# Nanobody variants against a Pseudomonadota phage protein

Target, a phage protein from Pseudomonadota: MSIVRKGVVVTGEYSGWKIVVVGDHDGDTGGYYLYLKKSDTEGFDYWFEHEAELQAQLFDFEVEWIAY

Starting nanobody, numbered sequentially along the chain: EVQLVESGGGLVQAGGSLRLFCAASGFTFRNYNMAWLRQAPGKRREWVAYIFSDGNTNYADSVRDRFTISRDNAKNTVSLQMNSLKPEDTAIYFCAALRRLGYYDMYDVDTYPHWGQGTQVTVSS

Computed backbone of the complex, before any changes:
């Protein structure tokens, strides 16, 4: 399990929130986690079985990506 | 039916250690985020530790570096290793589960839909 991408949402309702994508290709689920974080303890978590679903969700955000 | 059963509580001297266990049944365990919360006599229930289904963890500041949450997806268990215990850690400790879904707020105890019955931890001075 490894972090694939990190960034900050730059527009819209979630402007300023952190966004983190974690891949679980070698783990129990085999999919992708998407975290949309207001803070270290509050946010939204999502899981997608396939990369296409993840990319469709990511398309809805304008993100300034930093590191992965 | 979701069931969570805590165990491992007891009486321990300050500076000592305990390991709590939570056995989960009635749901697909790896699809749930898990947490420990606690309630001291006369106090509000408070969040202690959280573990996401992907294994990432977070801790309340009062227990950070002393407590460790872990999960075993093969055994459907969550544990809380508690080291360097203090009298202020005395409380009933509850296992809680939240399905991996949209919103979470670790500090908001009202957002946890599933709870165990609790296990008492008493730390003597």
């Amino acid at each position: 399990m490894s972090i694939v991408r990190k960034g900050v949402v730059v527009t819209g309702e979630y402007s300023g929130w952190k966004i983190v994508v974690v891949g679980d290709h070698d783990g129990d689920t085999g999919g992708y986690y998407l975290y949309l974080k207001k803070s270290d303890t509050e946010g939204f978590d999502y899981w997608f079985e396939h990369e296409a679903e993840l990319q469709a969700q990511l398309f809805d955000f304008e993100v300034e990506w930093i590191a992965y | 039916e979701v069931q969570l059963v805590e165990s491992g509580g007891g009486l321990v001297q300050a500076g000592g250690s305990l390991r709590l266990f939570c056995a989960a049944s009635g749901f697909t365990f790896r699809n749930y985020n898990m947490a420990w919360l606690r309630q001291a006599p006369g106090k509000r229930r408070e969040w202690v530790a959280y573990i996401f289904s992907d294994g990432n963890t977070n801790y309340a500041d009062s227990v950070r570096d002393r407590f460790t949450i872990s999960r075993d997806n093969a055994k459907n268990t969550v544990s809380l290793q508690m080291n360097s215990l203090k009298p202020e850690d005395t409380a009933i400790y509850f296992c809680a589960a939240l399905r991996r879904l949209g919103y979470y707020d670790m500090y908001d105890v009202d957002t946890y839909p599933h709870w165990g019955q609790g296990t008492q931890v008493t730390v003597s001075s």

All structures and binding outcomes here are computed, and none has been measured.

## CDR3 near target T41

Trial 1 is Y104T, and with it the binder is predicted to hold the target far more loosely. In the starting design, Y104 lies along target residues T41 to D45 and makes a backbone hydrogen bond with G43. The threonine variant cannot be placed reliably, which suggests that the pose depends on the broad ring. The starting design remains the parent, the best design so far and the base for the next edit.

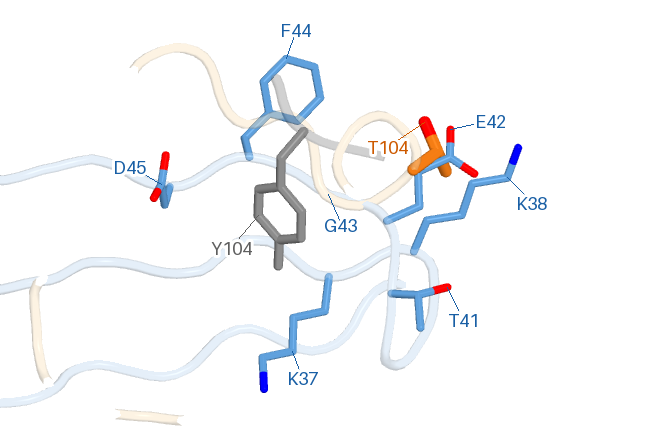
Y104T laid onto the parent's pose near target T41 to D45, with the old side chain gray, the new one orange and target residues blue. Here and below, any dashes link polar atoms that lie close in one sampled model; the discussion ignores those that don't recur across predictions.

Trial 2 is Y107E, which the model says likely enhances binding. The tyrosine rests against target T41, and glutamate keeps that contact while adding a hydrogen bond to the same residue. A carboxylate is a good partner for a threonine hydroxyl, so the new bond may account for the gain. Y107E is carried forward.

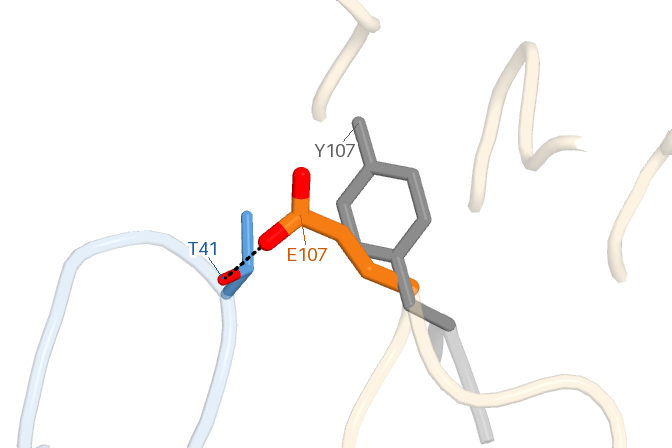
Y107E beside target T41.

## Around target D45, Y33 and Y35

If the binder acquires N33H in trial 3, the complex is expected to be less stable. This CDR1 position hydrogen-bonds to target D45 with either side chain. Elsewhere, binder Y50 takes over from N58 in bonding to the backbone of target D40, and also touches target T41. The larger histidine may shift how the binder sits, though these contacts do not clearly explain the loss. The parent keeps N33.

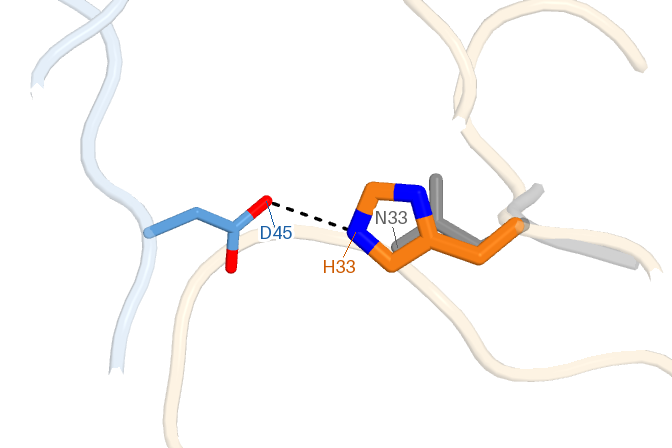
N33H beside target D45.

The takeaway for R100H, trial 4, is that predicted binding holds about steady. In this parent, the CDR3 arginine only grazes target T29, Y33, D45 and W47, and histidine just brushes D45. With such light contact there is probably little to lose, and the parent is unchanged.

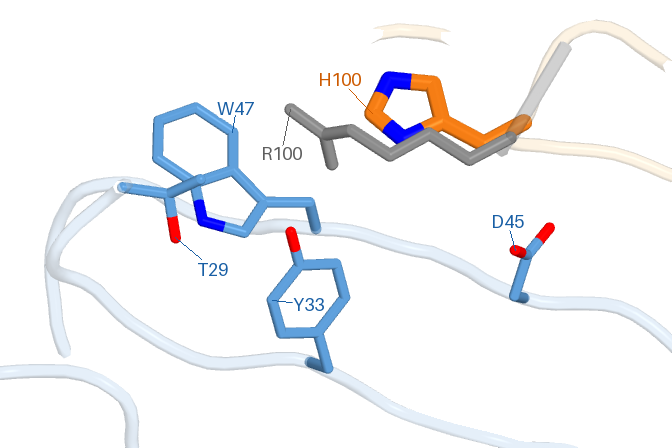
R100H with target T29, Y33, D45 and W47.

Once D54M is made in trial 5, the binder is predicted to bind more tightly. The CDR2 aspartate touches target M1 and Y33 and hydrogen-bonds to Y35, whereas methionine lies against V22, Y33 and Y35. Binder S53 and N56 also gain hydrogen bonds, to target Y33 and Y35 respectively. A flexible nonpolar chain plausibly suits this patch of valine and aromatic rings better than a charge does, with its neighbours supplying the polar contacts. D54M joins Y107E in the parent.

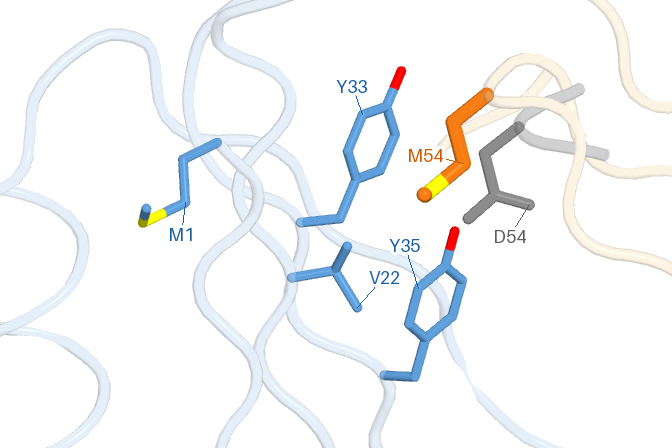
D54M with target M1, V22, Y33 and Y35.

## The middle of CDR3

According to the model, Y104K in trial 6 likely diminishes binding greatly. The tyrosine's packing along target T41 to D45 gives way to an uncertain pose. Lysine might seem a match for the acidic target residues E42 and D45, but its charge apparently cannot replace a flat ring. Y104 stays.

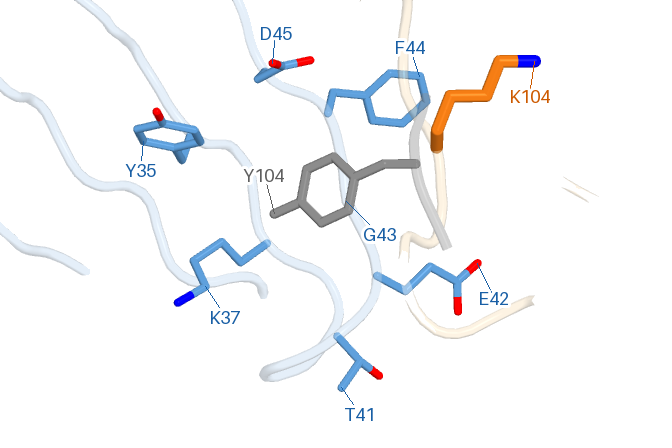
Y104K laid onto the parent's pose, with target Y35, K37 and T41 to D45.

With Y103L in trial 7, the complex is expected to be far less stable. Binder Y103 packs against target E42 and F44 and hydrogen-bonds to E42, while the leucine variant finds no dependable placement. Leucine is hydrophobic but has neither the ring nor the hydroxyl, and either loss could matter. The edit is dropped.

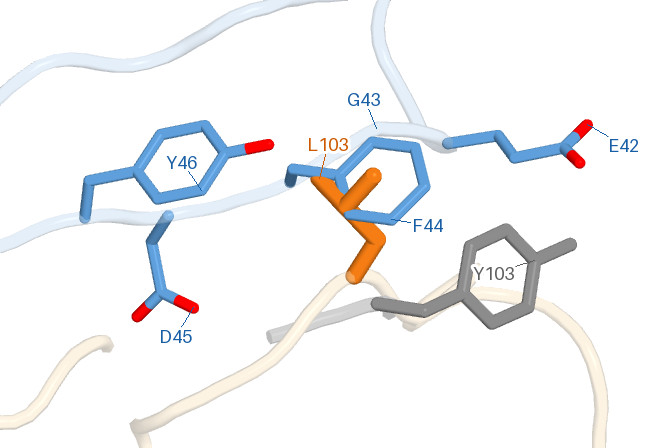
Y103L laid onto the parent's pose, with target E42 to Y46.

For Y104N, trial 8, the prediction is that binding deteriorates sharply. Asparagine can form hydrogen bonds, but it is probably too small to cover target T41 to D45 as tyrosine does, and again no trustworthy pose emerges. A hydroxyl, a positive charge and an amide have now all fared poorly here, pointing to a need for packing surface. The parent keeps Y104.

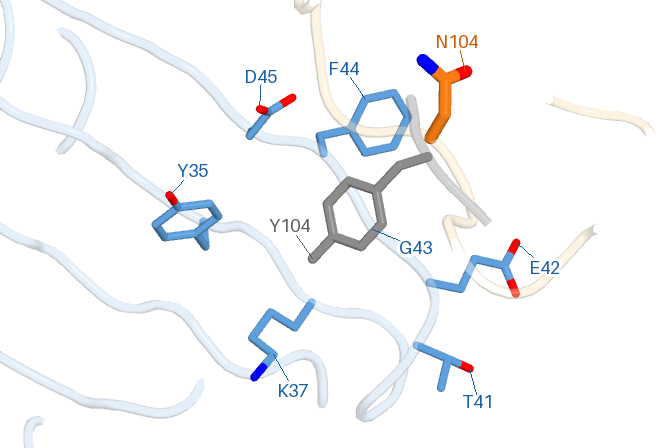
Y104N laid onto the parent's pose, with target Y35, K37 and T41 to D45.

Once Y103T is introduced in trial 9, the modelled binder holds the target far more loosely. Its placement is too uncertain for new contacts to be read. Threonine retains a hydroxyl, but likely lacks the reach to bond with target E42 and the surface to cover F44. Y103 stays.

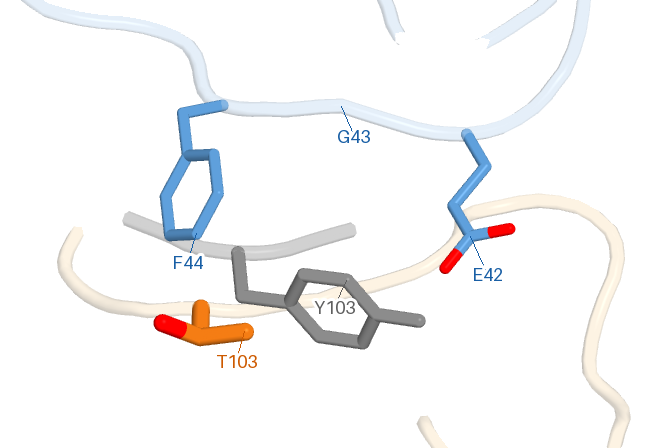
Y103T laid onto the parent's pose, with target E42, G43 and F44.

## CDR2 against target Y35

Trial 10 is F52G, which the model suggests greatly diminishes binding. The phenylalanine sits against target Y35 and D45, whereas glycine makes no lasting contact with the target. Binder N56 also loses its hydrogen bond to target Y35, so the ring may both fill space and help position the loop. The edit is not kept.

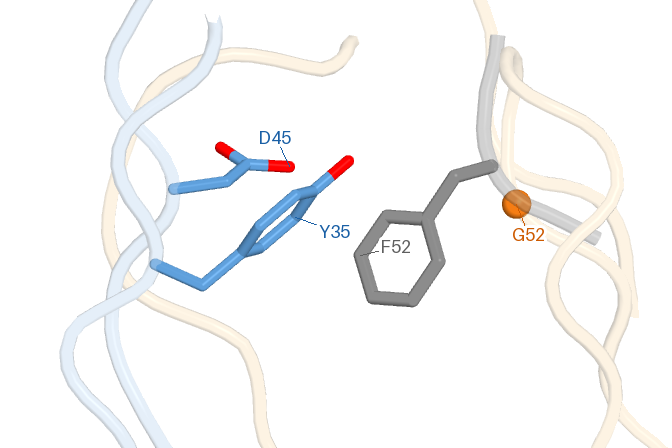
F52G with target Y35 and D45.

If the binder instead acquires F52Y, in trial 11, the complex is predicted to be far less stable. The ring still meets target Y35 but no longer touches D45. The added hydroxyl may not fit the available space, although so small a change in contacts does not fully explain so large a drop. The parent keeps F52.

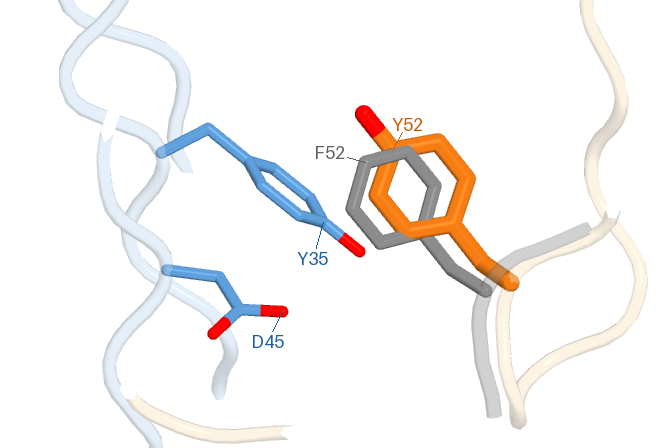
F52Y with target Y35 and D45.

## CDR3 along target T41 to W47

The takeaway for M106S, trial 12, is that computed binding deteriorates badly. Serine preserves the backbone hydrogen bond with target T41 and adds one from its side chain, but gives up methionine's packing there. Further away, binder S53, N56 and N73 lose their hydrogen bonds to target Y33, Y35 and D28 respectively. Methionine's bulk may help seat the whole binder in a way that a local polar bond cannot. M106 stays.

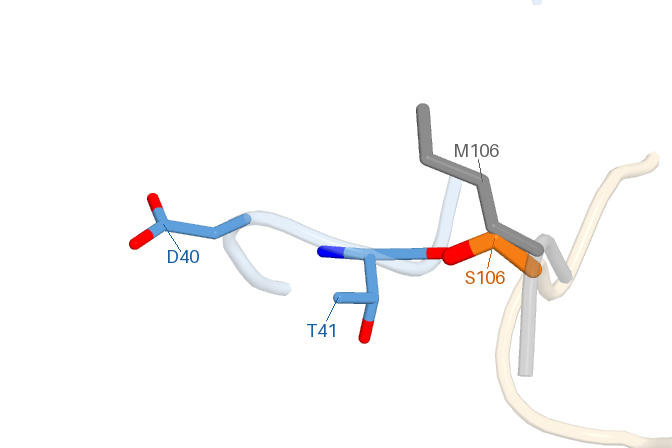
M106S with target D40 and T41.

With G102K in place in trial 13, the binder is expected to bind far more loosely. The glycine's main chain hydrogen-bonds to target D45, including a direct pairing with its backbone. Lysine retains a bond to D45 but loses that pairing, and binder S53 loses its bond to target Y33. This close approach probably needs glycine's small size or conformational freedom, and the parent keeps G102.

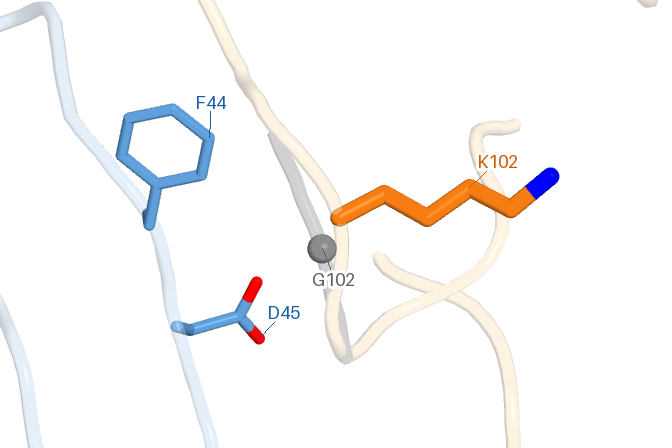
G102K with target F44 and D45.

From what the model says, D105H in trial 14 likely has little effect on binding. The aspartate touches target E42, putting like charges close together, and histidine keeps the contact without that repulsion. Since the result is about the same, the repulsion may be mild or its relief offset by another cost. The parent keeps D105.

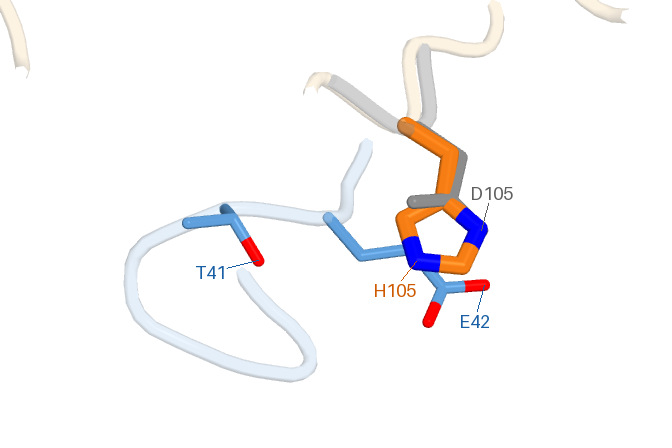
D105H with target T41 and E42.

Assuming the binder acquires L101G in trial 15, the complex is predicted to be more stable. Leucine packs against target Y46 and W47, and its main chain hydrogen-bonds to D45. Glycine gives up the packing, keeps that bond and adds a pairing with the backbone of D45, while binder R100 comes to rest on target W47. A more flexible loop can plausibly settle closer to the target strand, outweighing the lost hydrophobic contact. L101G is carried forward.

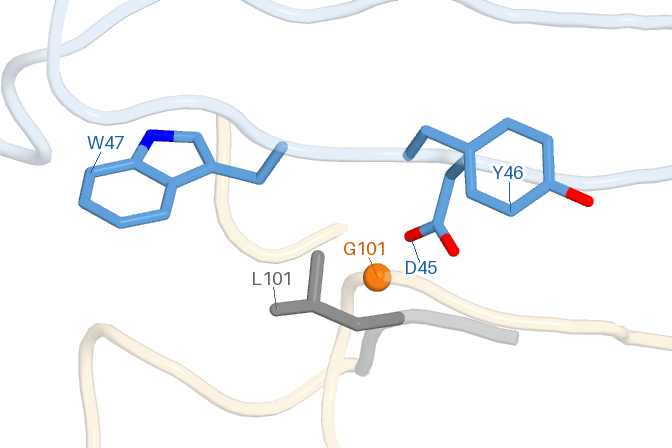
L101G with target D45, Y46 and W47.

For R100Y, trial 16, the upshot is that predicted binding deteriorates. In the new parent, arginine lies against target Y33 and W47 and hydrogen-bonds to Y33. Tyrosine keeps only the W47 contact. Binder F52 also parts from target D45, and binder N56 loses its bond to target Y35. Arginine is more engaged here than when histidine replaced it, which may be why this substitution has a cost. R100 stays.

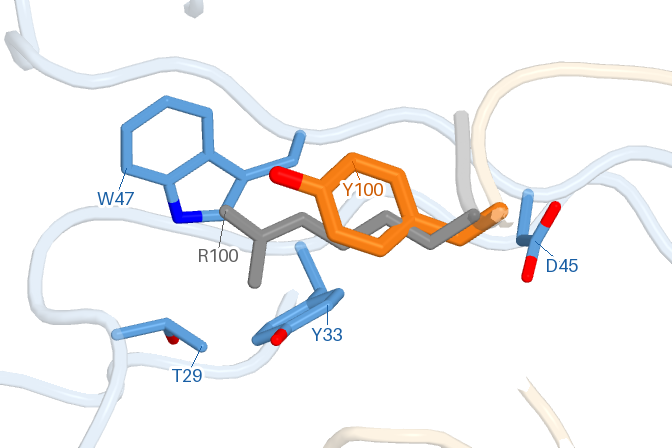
R100Y with target T29, Y33, D45 and W47.

Trial 17 repeats Y103L on the parent that now carries G101, and the binder is predicted to bind more loosely. This time the variant has a readable pose, in which leucine touches target F44 but loses both the packing and the hydrogen bond with E42. The drop is smaller than before, perhaps because the added backbone pairing steadies the loop. The parent keeps Y103.

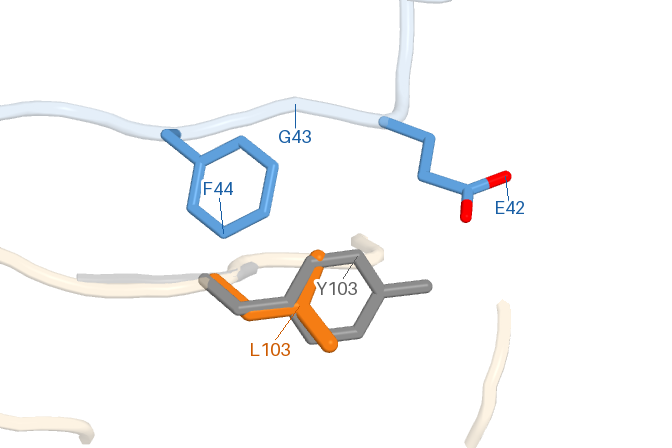
Y103L with target E42, G43 and F44.

## The whole interface

The best design combines D54M, L101G and Y107E. It is predicted to bind far better than the starting design, and its interface is modelled with confidence.

Final sequence: EVQLVESGGGLVQAGGSLRLFCAASGFTFRNYNMAWLRQAPGKRREWVAYIFSMGNTNYADSVRDRFTISRDNAKNTVSLQMNSLKPEDTAIYFCAALRRGGYYDMEDVDTYPHWGQGTQVTVSS

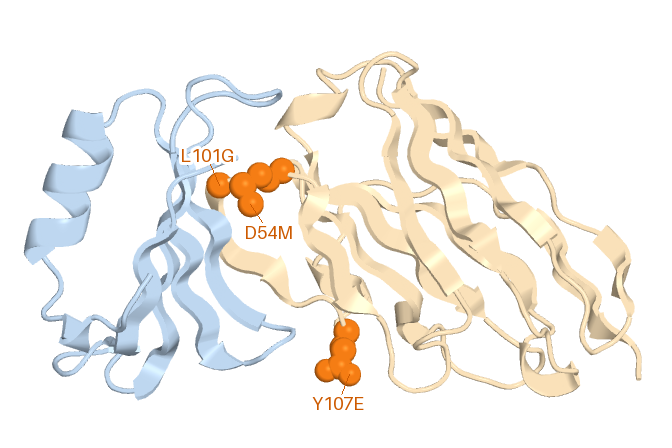
The final complex, with the target pale blue, the binder pale orange and the side chains that differ from the start as orange spheres.

The predictions favor a binder whose CDR3 runs closely along target T41 to D45, pairing backbone to backbone through binder positions 101, 102, 104 and 106. Glycine is preferred at 101 and 102, and tyrosine at 103 and 104. Beside target T41, the favored residues are methionine at 106 for packing and glutamate at 107 for hydrogen bonding. Once G101 is present, arginine at 100 suits target Y33 and W47, while binder position 105 tolerates aspartate or histidine in the parent where both are compared.

In CDR2, the predictions favor phenylalanine at 52 and a nonpolar methionine at 54, facing the target patch of V22, Y33 and Y35, with binder S53 and N56 providing hydrogen bonds. In CDR1, asparagine is preferred to histidine at 33. The changes to avoid are nonaromatic replacements at 103 or 104, a long side chain at 102, a small polar one at 106, tyrosine at 100, and either removing the ring at 52 or adding a hydroxyl to it.